# Mutational analysis of a minibinder against the DsbD N-terminal domain

The target was the thiol:disulfide interchange protein DsbD N-terminal domain-containing protein from an Actinomycetes bacterium.

Target sequence: MTVRVGEWLGVEALVEPRAIRPGALATLEVVLRIPPGGHIQSDEPAEPFLVPTQVRIEEAADLVFCPPGYPPAEVETFAWSPVELRVFRGTVRVEVLFAALSDAAPGPRRIRGRVRYQGCTEALCLPPAERAFETEMTVMAAEEG

Starting binder sequence: MTLLEAVREAIKYYSDEPFLLFYKDPEGRRVRAKAVYEGDEVIVYEIDDGKPVKKYVFSLDEQ

Predicted starting complex, target first:
């Protein structure tokens, strides 16, 4: 059974706290699960032809997102590359700080996004792919006192 | 890692787009290639300076 390339990377999204008042902050955590023996490029790859890992947030009503926060990359030289590469392996947590607008109405909010990546092993690089993610959170009623 | 070993790894995955393969030739030199599914075959184009210089054909039915 052959694995389709778009299913190679595991992606899960979580929000903490799951409920916030208008004007308050929360964190979207996008968890990337890279297969054993594999890697993806960091958000700042060593060479311009390498496809960076990019988390992109689609517009969510009444929420404002900061740029994604990527962890430090690992520096490694692979047999197929003459230069050191900046990569992610294993489980990678990309944190995206966000706030609810001060005038946001109470209610549920759906957060959707995509991860663009290119998975590689020692022997190959897969074509670039994207994986969609979504999660939910709640805007609470504003505190009155 | 040899060409055959790289192809065996690549066929664990499927895509309509080319894969990049990395292997060593018999002289131990690093080789970059593109691999493409074509019907029941995987075609490997060895790349030098961005251009294909050699072509290999692997039948999926023989595995």
């Amino acid at each position: 059974m052959t694995v389709r390339v778009g299913e190679w990377l595991g992606v899960e999204a979580l929000v903490e706290p799951r409920a916030i008042r208008p004007g308050a902050l929360a964190t979207l955590e996008v968890v990337l699960r890279i297969p054993p023996g594999g890697h993806i490029q960091s958000d700042e790859p060593a060479e311009p032809f390498l496809v960076p890992t990019q988390v992109r947030i689609e517009e969510a009503a009444d929420l404002v997102f900061c740029p994604p926060g990527y962890p430090p990359a690992e520096v490694e030289t692979f047999a197929w590359s003459p230069v050191e590469l900046r990569v992610f392996r294993g489980t990678v947590r990309v944190e995206v700080l966000f706030a609810a607008l001060s005038d946001a109405a109470p209610g549920p909010r759906r957060i959707r996004g995509r991860v663009r990546y290119q998975g590689c092993t020692e022997a190959l690089c897969l074509p670039p792919a994207e994986r969609a993610f979504e999660t939910e959170m709640t805007v609470m009623a504003a505190e009155e006192g | 890692m040899t060409l055959l070993e790289a192809v065996r790894e690549a066929i664990k995955y499927y895509s309509d787009e080319p894969f990049l393969l990395f292997y060593k030739d018999p002289e131990g030199r690093r080789v970059r290639a593109k691999a493409v599914y074509e019907g029941d075959e995987v075609i490997v184009y060895e790349i030098d300076d961005g251009k294909p210089v050699k072509k290999y054909v692997f039948s999926l039915d023989e595995q």

All structures and binding outcomes here were predicted, and no measured affinities support them.

## The binder's first two strands and their surroundings

The first candidate, p.Pro18Gln + p.Arg30Lys + p.Arg32Glu, scored below the starting design. Binder Arg30, on the second strand, had donated a hydrogen bond to the backbone of target Ala79, while Pro18 and Arg32 only grazed the target. The candidate could not be placed reliably, leaving the cause uncertain.

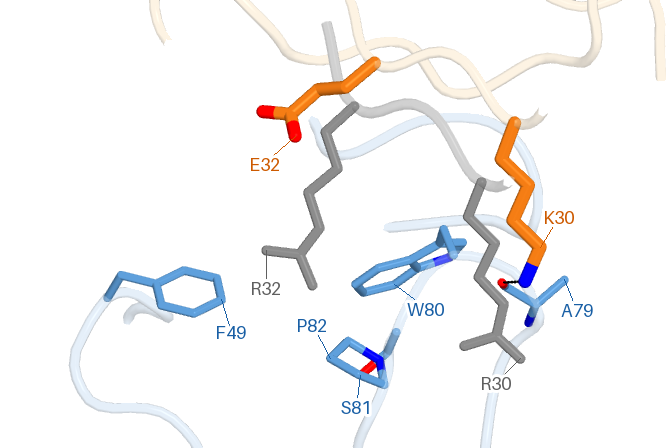
Mutations p.Arg30Lys + p.Arg32Glu near target Phe49, Ala79 and Trp80, with old side chains gray, new ones orange and target residues blue. The close-ups each come from a single predicted structure, whose polar contacts are dashed; the text follows the consensus of the predictions, so the two can differ.

Next, p.Ala6Val + p.Pro18Gln + p.Leu21Tyr was predicted to weaken binding greatly, with no dependable binding mode. None of the replaced residues had made substantial target contact. Losing the rigid loop proline or enlarging helix and strand residues may have disturbed the binder's own shape.

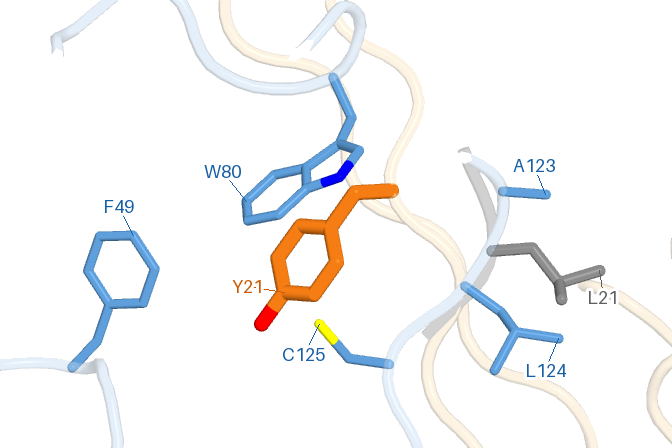
Mutation p.Leu21Tyr, overlaid on the earlier pose, near target Trp80, Ala123 and Leu124.

The combination p.Ala6Tyr + p.Tyr13Phe + p.Leu20Tyr scored far below the start, and its placement was uncertain. Binder Tyr13 had rested against target Val3, Trp8 and Leu126, and Leu20 had paired with the backbone of target Cys125. Neither the removed hydroxyl nor the added rings could be blamed individually.

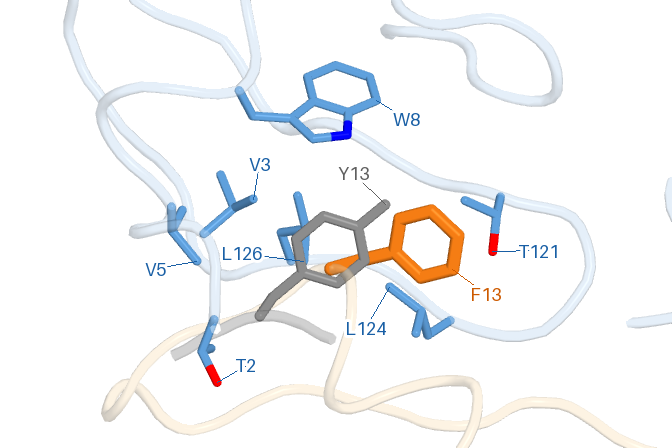
Mutation p.Tyr13Phe, overlaid on the earlier pose, near target Val3, Trp8 and Leu126.

With p.Leu20Val + p.Phe22Glu + p.Tyr37Asp, affinity was expected to fall sharply, and no trustworthy complex emerged. Binder Phe22, on the first strand, had lain against target Trp80, Ala123, Leu124 and Cys125. A carboxylate would be costly to bury in that nonpolar patch, although the other mutations may have contributed.

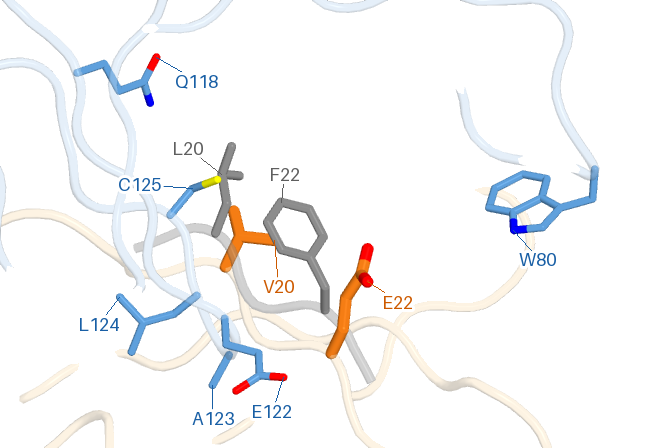
Mutations p.Leu20Val + p.Phe22Glu near target Trp80, Ala123, Leu124 and Cys125.

Candidate p.Glu9Phe + p.Pro18Phe + p.Phe19Met also scored far lower and lacked a reliable pose. Binder Phe19 had covered target Val5, Leu126 and Pro127. Flexible methionine might fill that site less well, but the phenylalanines introduced at the interface edge were equally plausible causes.

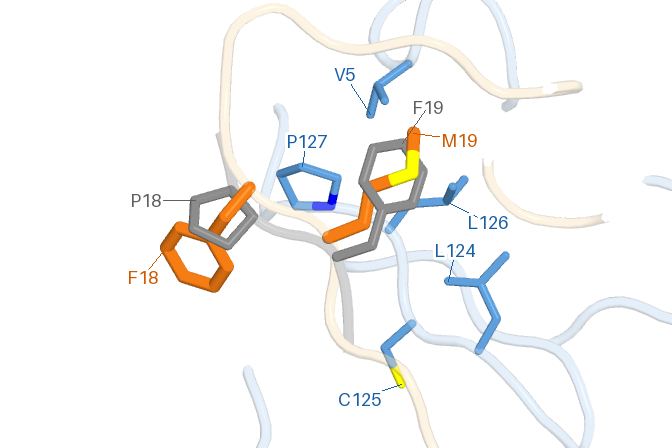
Mutations p.Pro18Phe + p.Phe19Met near target Val5, Leu126 and Pro127.

Binding was predicted to weaken severely with p.Ser15Ile + p.Phe19Trp + p.Phe22Leu, again without a credible placement. Binder Ser15 had touched target Val5 and Pro127. All the new residues were hydrophobic, which suggested that shape mattered too: one contacting ring had grown and another had been removed.

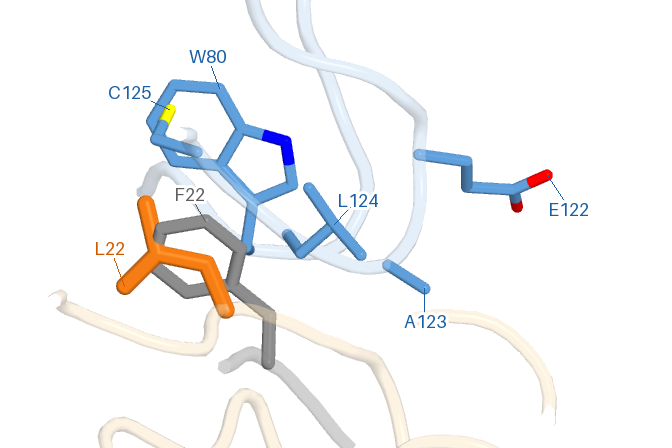
Mutation p.Phe22Leu, overlaid on the earlier pose, near target Trp80, Ala123 and Cys125.

## The scaffold and the target's N-terminal edge

The single mutation p.Val42Leu scored above the start and became the running best. Neither side chain at this third-strand position contacted the target steadily. Elsewhere, binder Glu9 settled against target Ala123 and Tyr13 against target Leu124, while Phe19 left target Val5. The effect was presumably indirect, perhaps through altered packing within the binder.

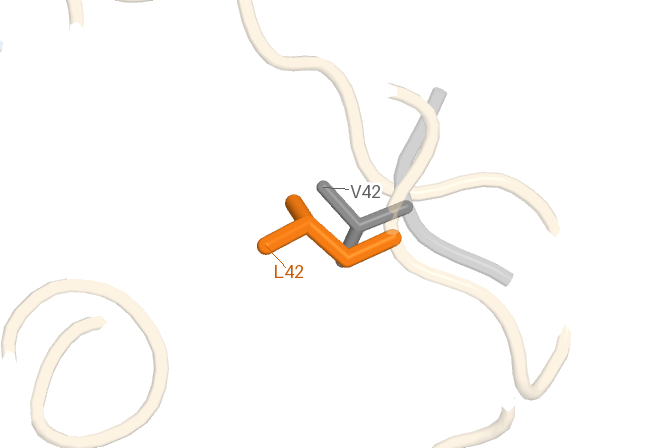
Mutation p.Val42Leu, with no target residue close enough to be drawn.

Adding p.Tyr14Glu + p.Tyr37Phe + p.Ser59Asn was expected to enhance affinity, and all were carried forward. In the loop after the binder's helix, Glu14 kept the tyrosine's backbone hydrogen bonds to target Val3 and Val5. It added a hydrogen bond to target Thr2 and a salt bridge to target Arg4. Positions 37 and 59 lay off the interface, making charge complementarity the likeliest explanation, though it was not isolated.

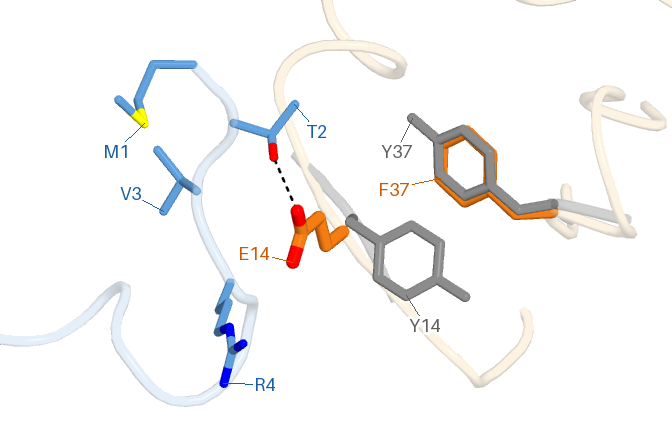
Mutations p.Tyr14Glu + p.Tyr37Phe, shown with target Thr2, Val3 and Arg4.

## The rim and centre of the interface

Candidate p.Glu9Ser + p.Phe19Leu + p.Arg30Glu scored level with the running best and was not adopted. Binder Leu19 held target Leu126 but lost Pro127, Ser9 loosened contact with target Ala123, and Glu30 gave up packing against target Trp80. These contacts appeared dispensable, unless opposing effects cancelled.

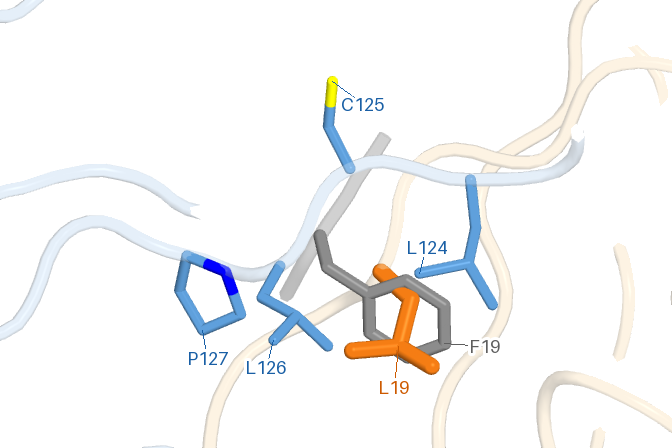
Mutation p.Phe19Leu near target Leu124, Leu126 and Pro127.

On its own, p.Arg32Lys left predicted affinity essentially unchanged and was set aside. Lysine preserved the charge but lost the arginine's marginal contact with target Phe49. Binder Leu20 also left that residue, and Ser15 left target Pro127, at no evident cost.

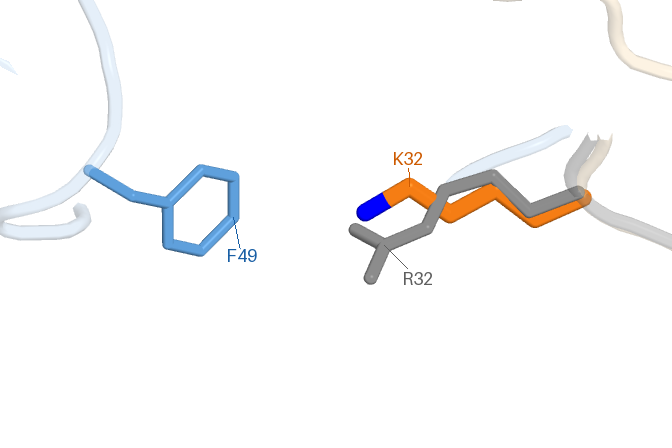
Mutation p.Arg32Lys near target Phe49.

The set p.Glu14Ala + p.Phe22Tyr + p.Arg32Gly was predicted to weaken binding. Binder Ala14 retained the backbone pairing but could not engage target Thr2 or Arg4, and Tyr22 no longer packed against target Trp80 or Cys125. Either loss could explain the result, as could a strand destabilized by glycine.

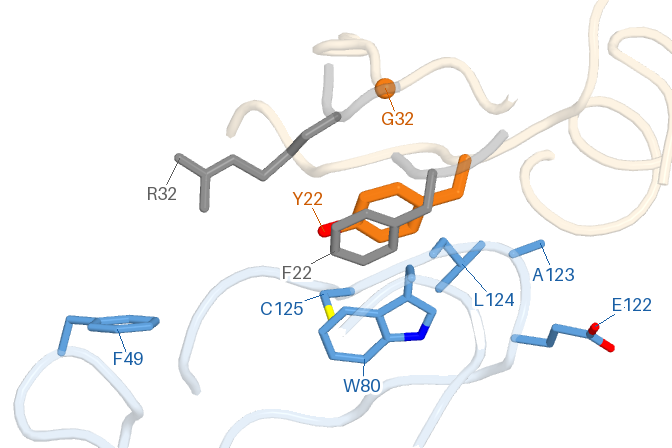
Mutations p.Phe22Tyr + p.Arg32Gly near target Phe49, Trp80 and Cys125.

Candidate p.Ala6Ile + p.Lys12Tyr + p.Pro18Leu scored far below the running best. Binder Tyr12, on the helix, gained packing against target Met1, Thr2 and Val3. However, Glu14 lost its backbone hydrogen bonds to target Val3 and Val5, and Tyr13 left target Leu124. The new surface contact apparently could not compensate for disrupted pairing.

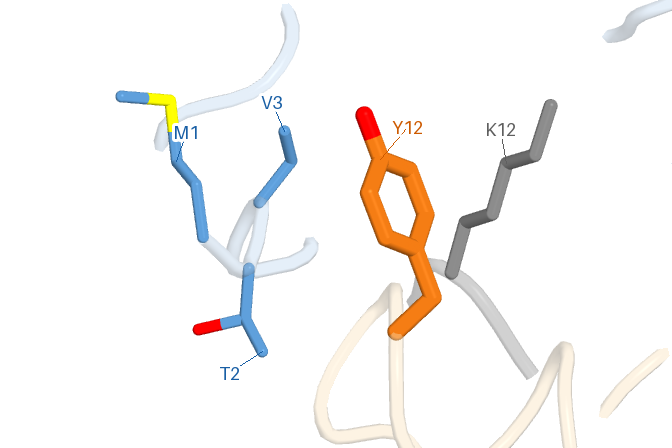
Mutation p.Lys12Tyr beside target Met1, Thr2 and Val3.

The mutations p.Leu4Arg + p.Ser15Ile + p.Leu20Phe were predicted to strengthen binding and defined the next running best. Where serine had touched only target Pro127, binder Ile15 also reached Val5 and Leu126, plausibly burying more nonpolar surface. Isoleucine was thus tolerated here, despite its earlier showing in other company. Binder Phe20 kept the leucine's contacts with target Phe49 and Cys125, and binder Arg4 made no steady contact. The gain came although Glu14 lost hydrogen bonds to target Thr2 and Val5.

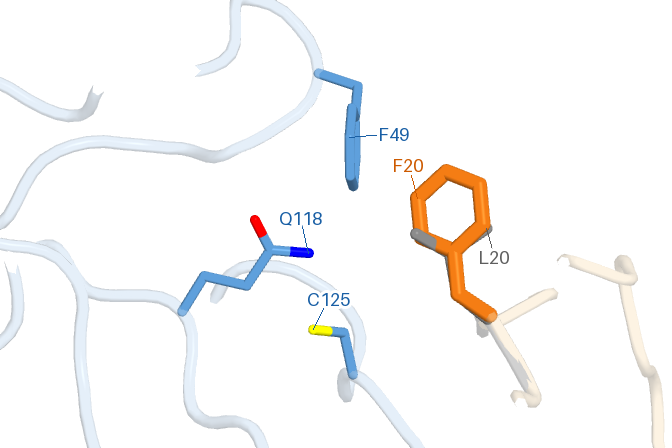
Mutation p.Leu20Phe near target Phe49, Gln118 and Cys125.

Affinity was expected to decline with p.Pro18Asp + p.Phe22Tyr + p.Arg32Lys. Binder Tyr22 reproduced the phenylalanine's contacts, but Phe20 stopped packing against target Phe49 and Cys125, and Lys32 lost target Phe49. Because the lysine had been neutral alone, the added hydroxyl or the missing proline seemed more likely responsible.

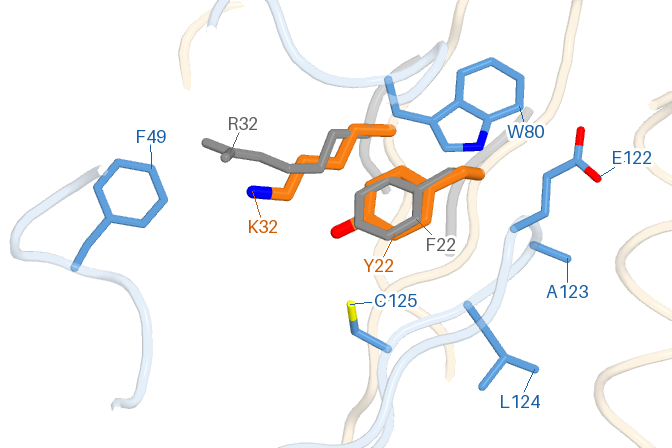
Mutations p.Phe22Tyr + p.Arg32Lys near target Phe49, Trp80 and Cys125.

Candidate p.Glu9Gln + p.Glu17Tyr + p.Phe19Tyr scored far lower and had no well-defined pose. Binder Glu17 and Phe19 had both leaned on target Pro127, and Glu9 on target Ala123. The tyrosines may have crowded the site, and the removal of negative charge could also have mattered.

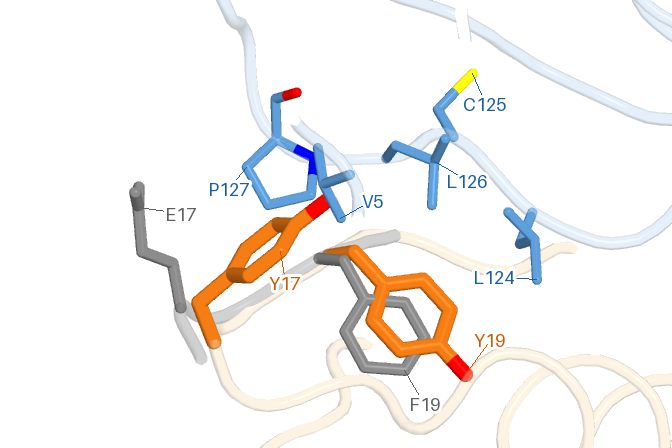
Mutations p.Glu17Tyr + p.Phe19Tyr, overlaid on the earlier pose, near target Leu126 and Pro127.

## The target's Ala79 loop and the flanking contacts

The combination p.Lys24Asp + p.Arg30Pro + p.Arg32Lys scored above the running best and replaced it. Binder Pro30 packed against target Ala79, in place of the arginine's hydrogen bond to that residue and contact with Trp80. Asp24 had no steady target contact, and both Lys32 and Phe20 lost target Phe49. The contacts did not explain the gain; local stiffening or reduced positive charge might have.

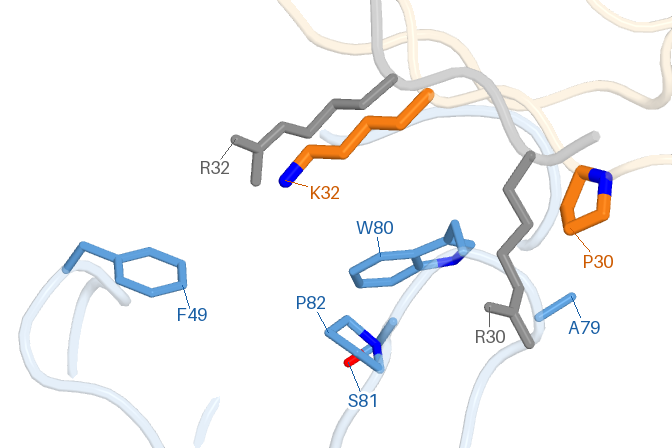
Mutations p.Arg30Pro + p.Arg32Lys near target Phe49, Ala79 and Trp80.

A large drop in affinity was expected for p.Lys12Ala + p.Tyr13Phe + p.Glu14Arg, which could not be positioned with confidence. This binder segment had paired with target Val3. Arginine at position 14 replaced the salt-bridge partner of target Arg4 with a like charge, so repulsion was plausible, though the neighbouring mutations could have shared the blame.

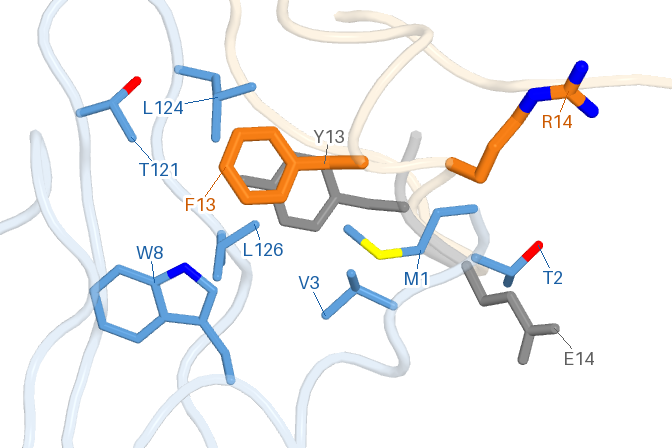
Mutations p.Tyr13Phe + p.Glu14Arg near target Thr2, Val3 and Leu126.

Candidate p.Met1Leu + p.Pro18Ala + p.Phe22Tyr scored far below the running best. Binder Leu1 still touched target Glu122 and Ala123, and the other mutated positions kept their contacts. Phe20 again lost packing against target Cys125, while Glu9 and Phe19 gained target Leu124. These small shifts hardly accounted for so large a decline.

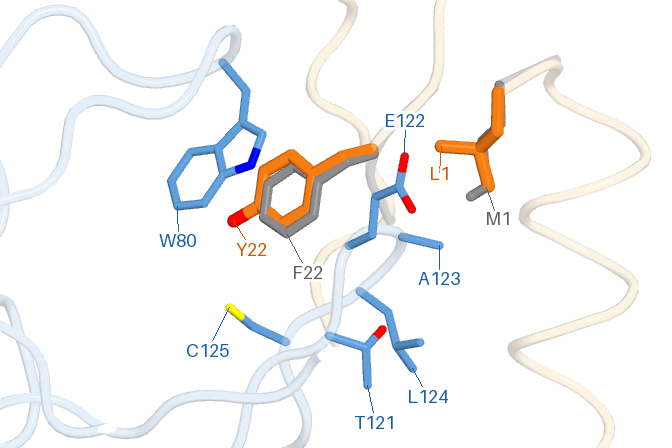
Mutations p.Met1Leu + p.Phe22Tyr near target Trp80, Glu122 and Ala123.

For p.Glu17Ser + p.Leu21Ile + p.Pro30Leu, much weaker binding was predicted, with no reliable arrangement of the complex. Binder Glu17 had contacted target Pro127, and Pro30 target Ala79, whereas Leu21 only brushed the target. Lost packing or an altered strand conformation could have been responsible.

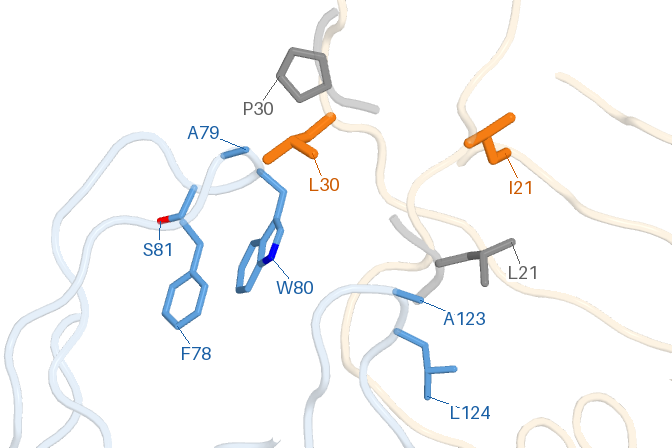
Mutations p.Leu21Ile + p.Pro30Leu, overlaid on the earlier pose, near target Ala79, Trp80 and Leu124.

## What the target favored in a binder

The best design carried p.Leu4Arg + p.Tyr14Glu + p.Ser15Ile + p.Leu20Phe + p.Lys24Asp + p.Arg30Pro + p.Arg32Lys + p.Tyr37Phe + p.Val42Leu + p.Ser59Asn. It scored far above the start, and its interface was predicted with confidence.

Final binder sequence: MTLREAVREAIKYEIDEPFFLFYDDPEGRPVKAKAVFEGDELIVYEIDDGKPVKKYVFNLDEQ

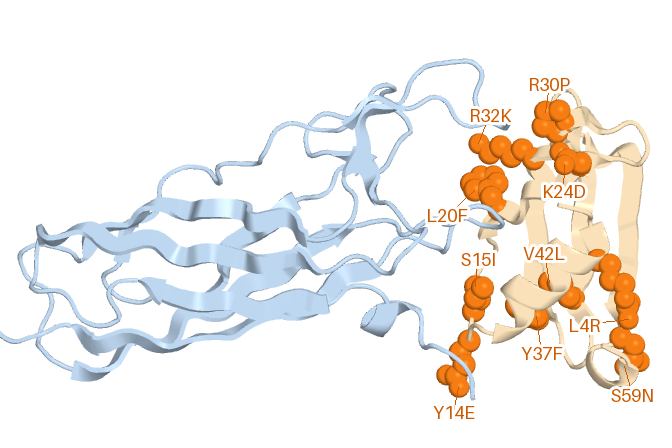
The final complex, with the target pale blue, the binder pale orange and side chains differing from the start as orange spheres.

The predictions favored backbone pairing along two stretches: binder Lys12 and Glu14 with target Val3, and binder Phe20 and Phe22 with target Cys125 and Ala123. Among side chains, they favored an acid at binder position 14 facing target Arg4 and Thr2, and phenylalanine at 22 against target Trp80 and Ala123 to Cys125. Binder Tyr13, Ile15, Phe19 and Phe20 supplied largely nonpolar packing around target Leu124 to Pro127, with leucine also tolerated at 19 and 20. Compact Pro30 sat against target Ala79, and Leu42 helped from outside the interface.

The predictions disfavored a positive charge opposite target Arg4 and larger residues at binder position 6. Every candidate that replaced binder Tyr13, Pro18 or Phe22 also scored lower, even with conservative substitutions. Because these mutations always came with others, they marked changes to avoid without establishing individual causes.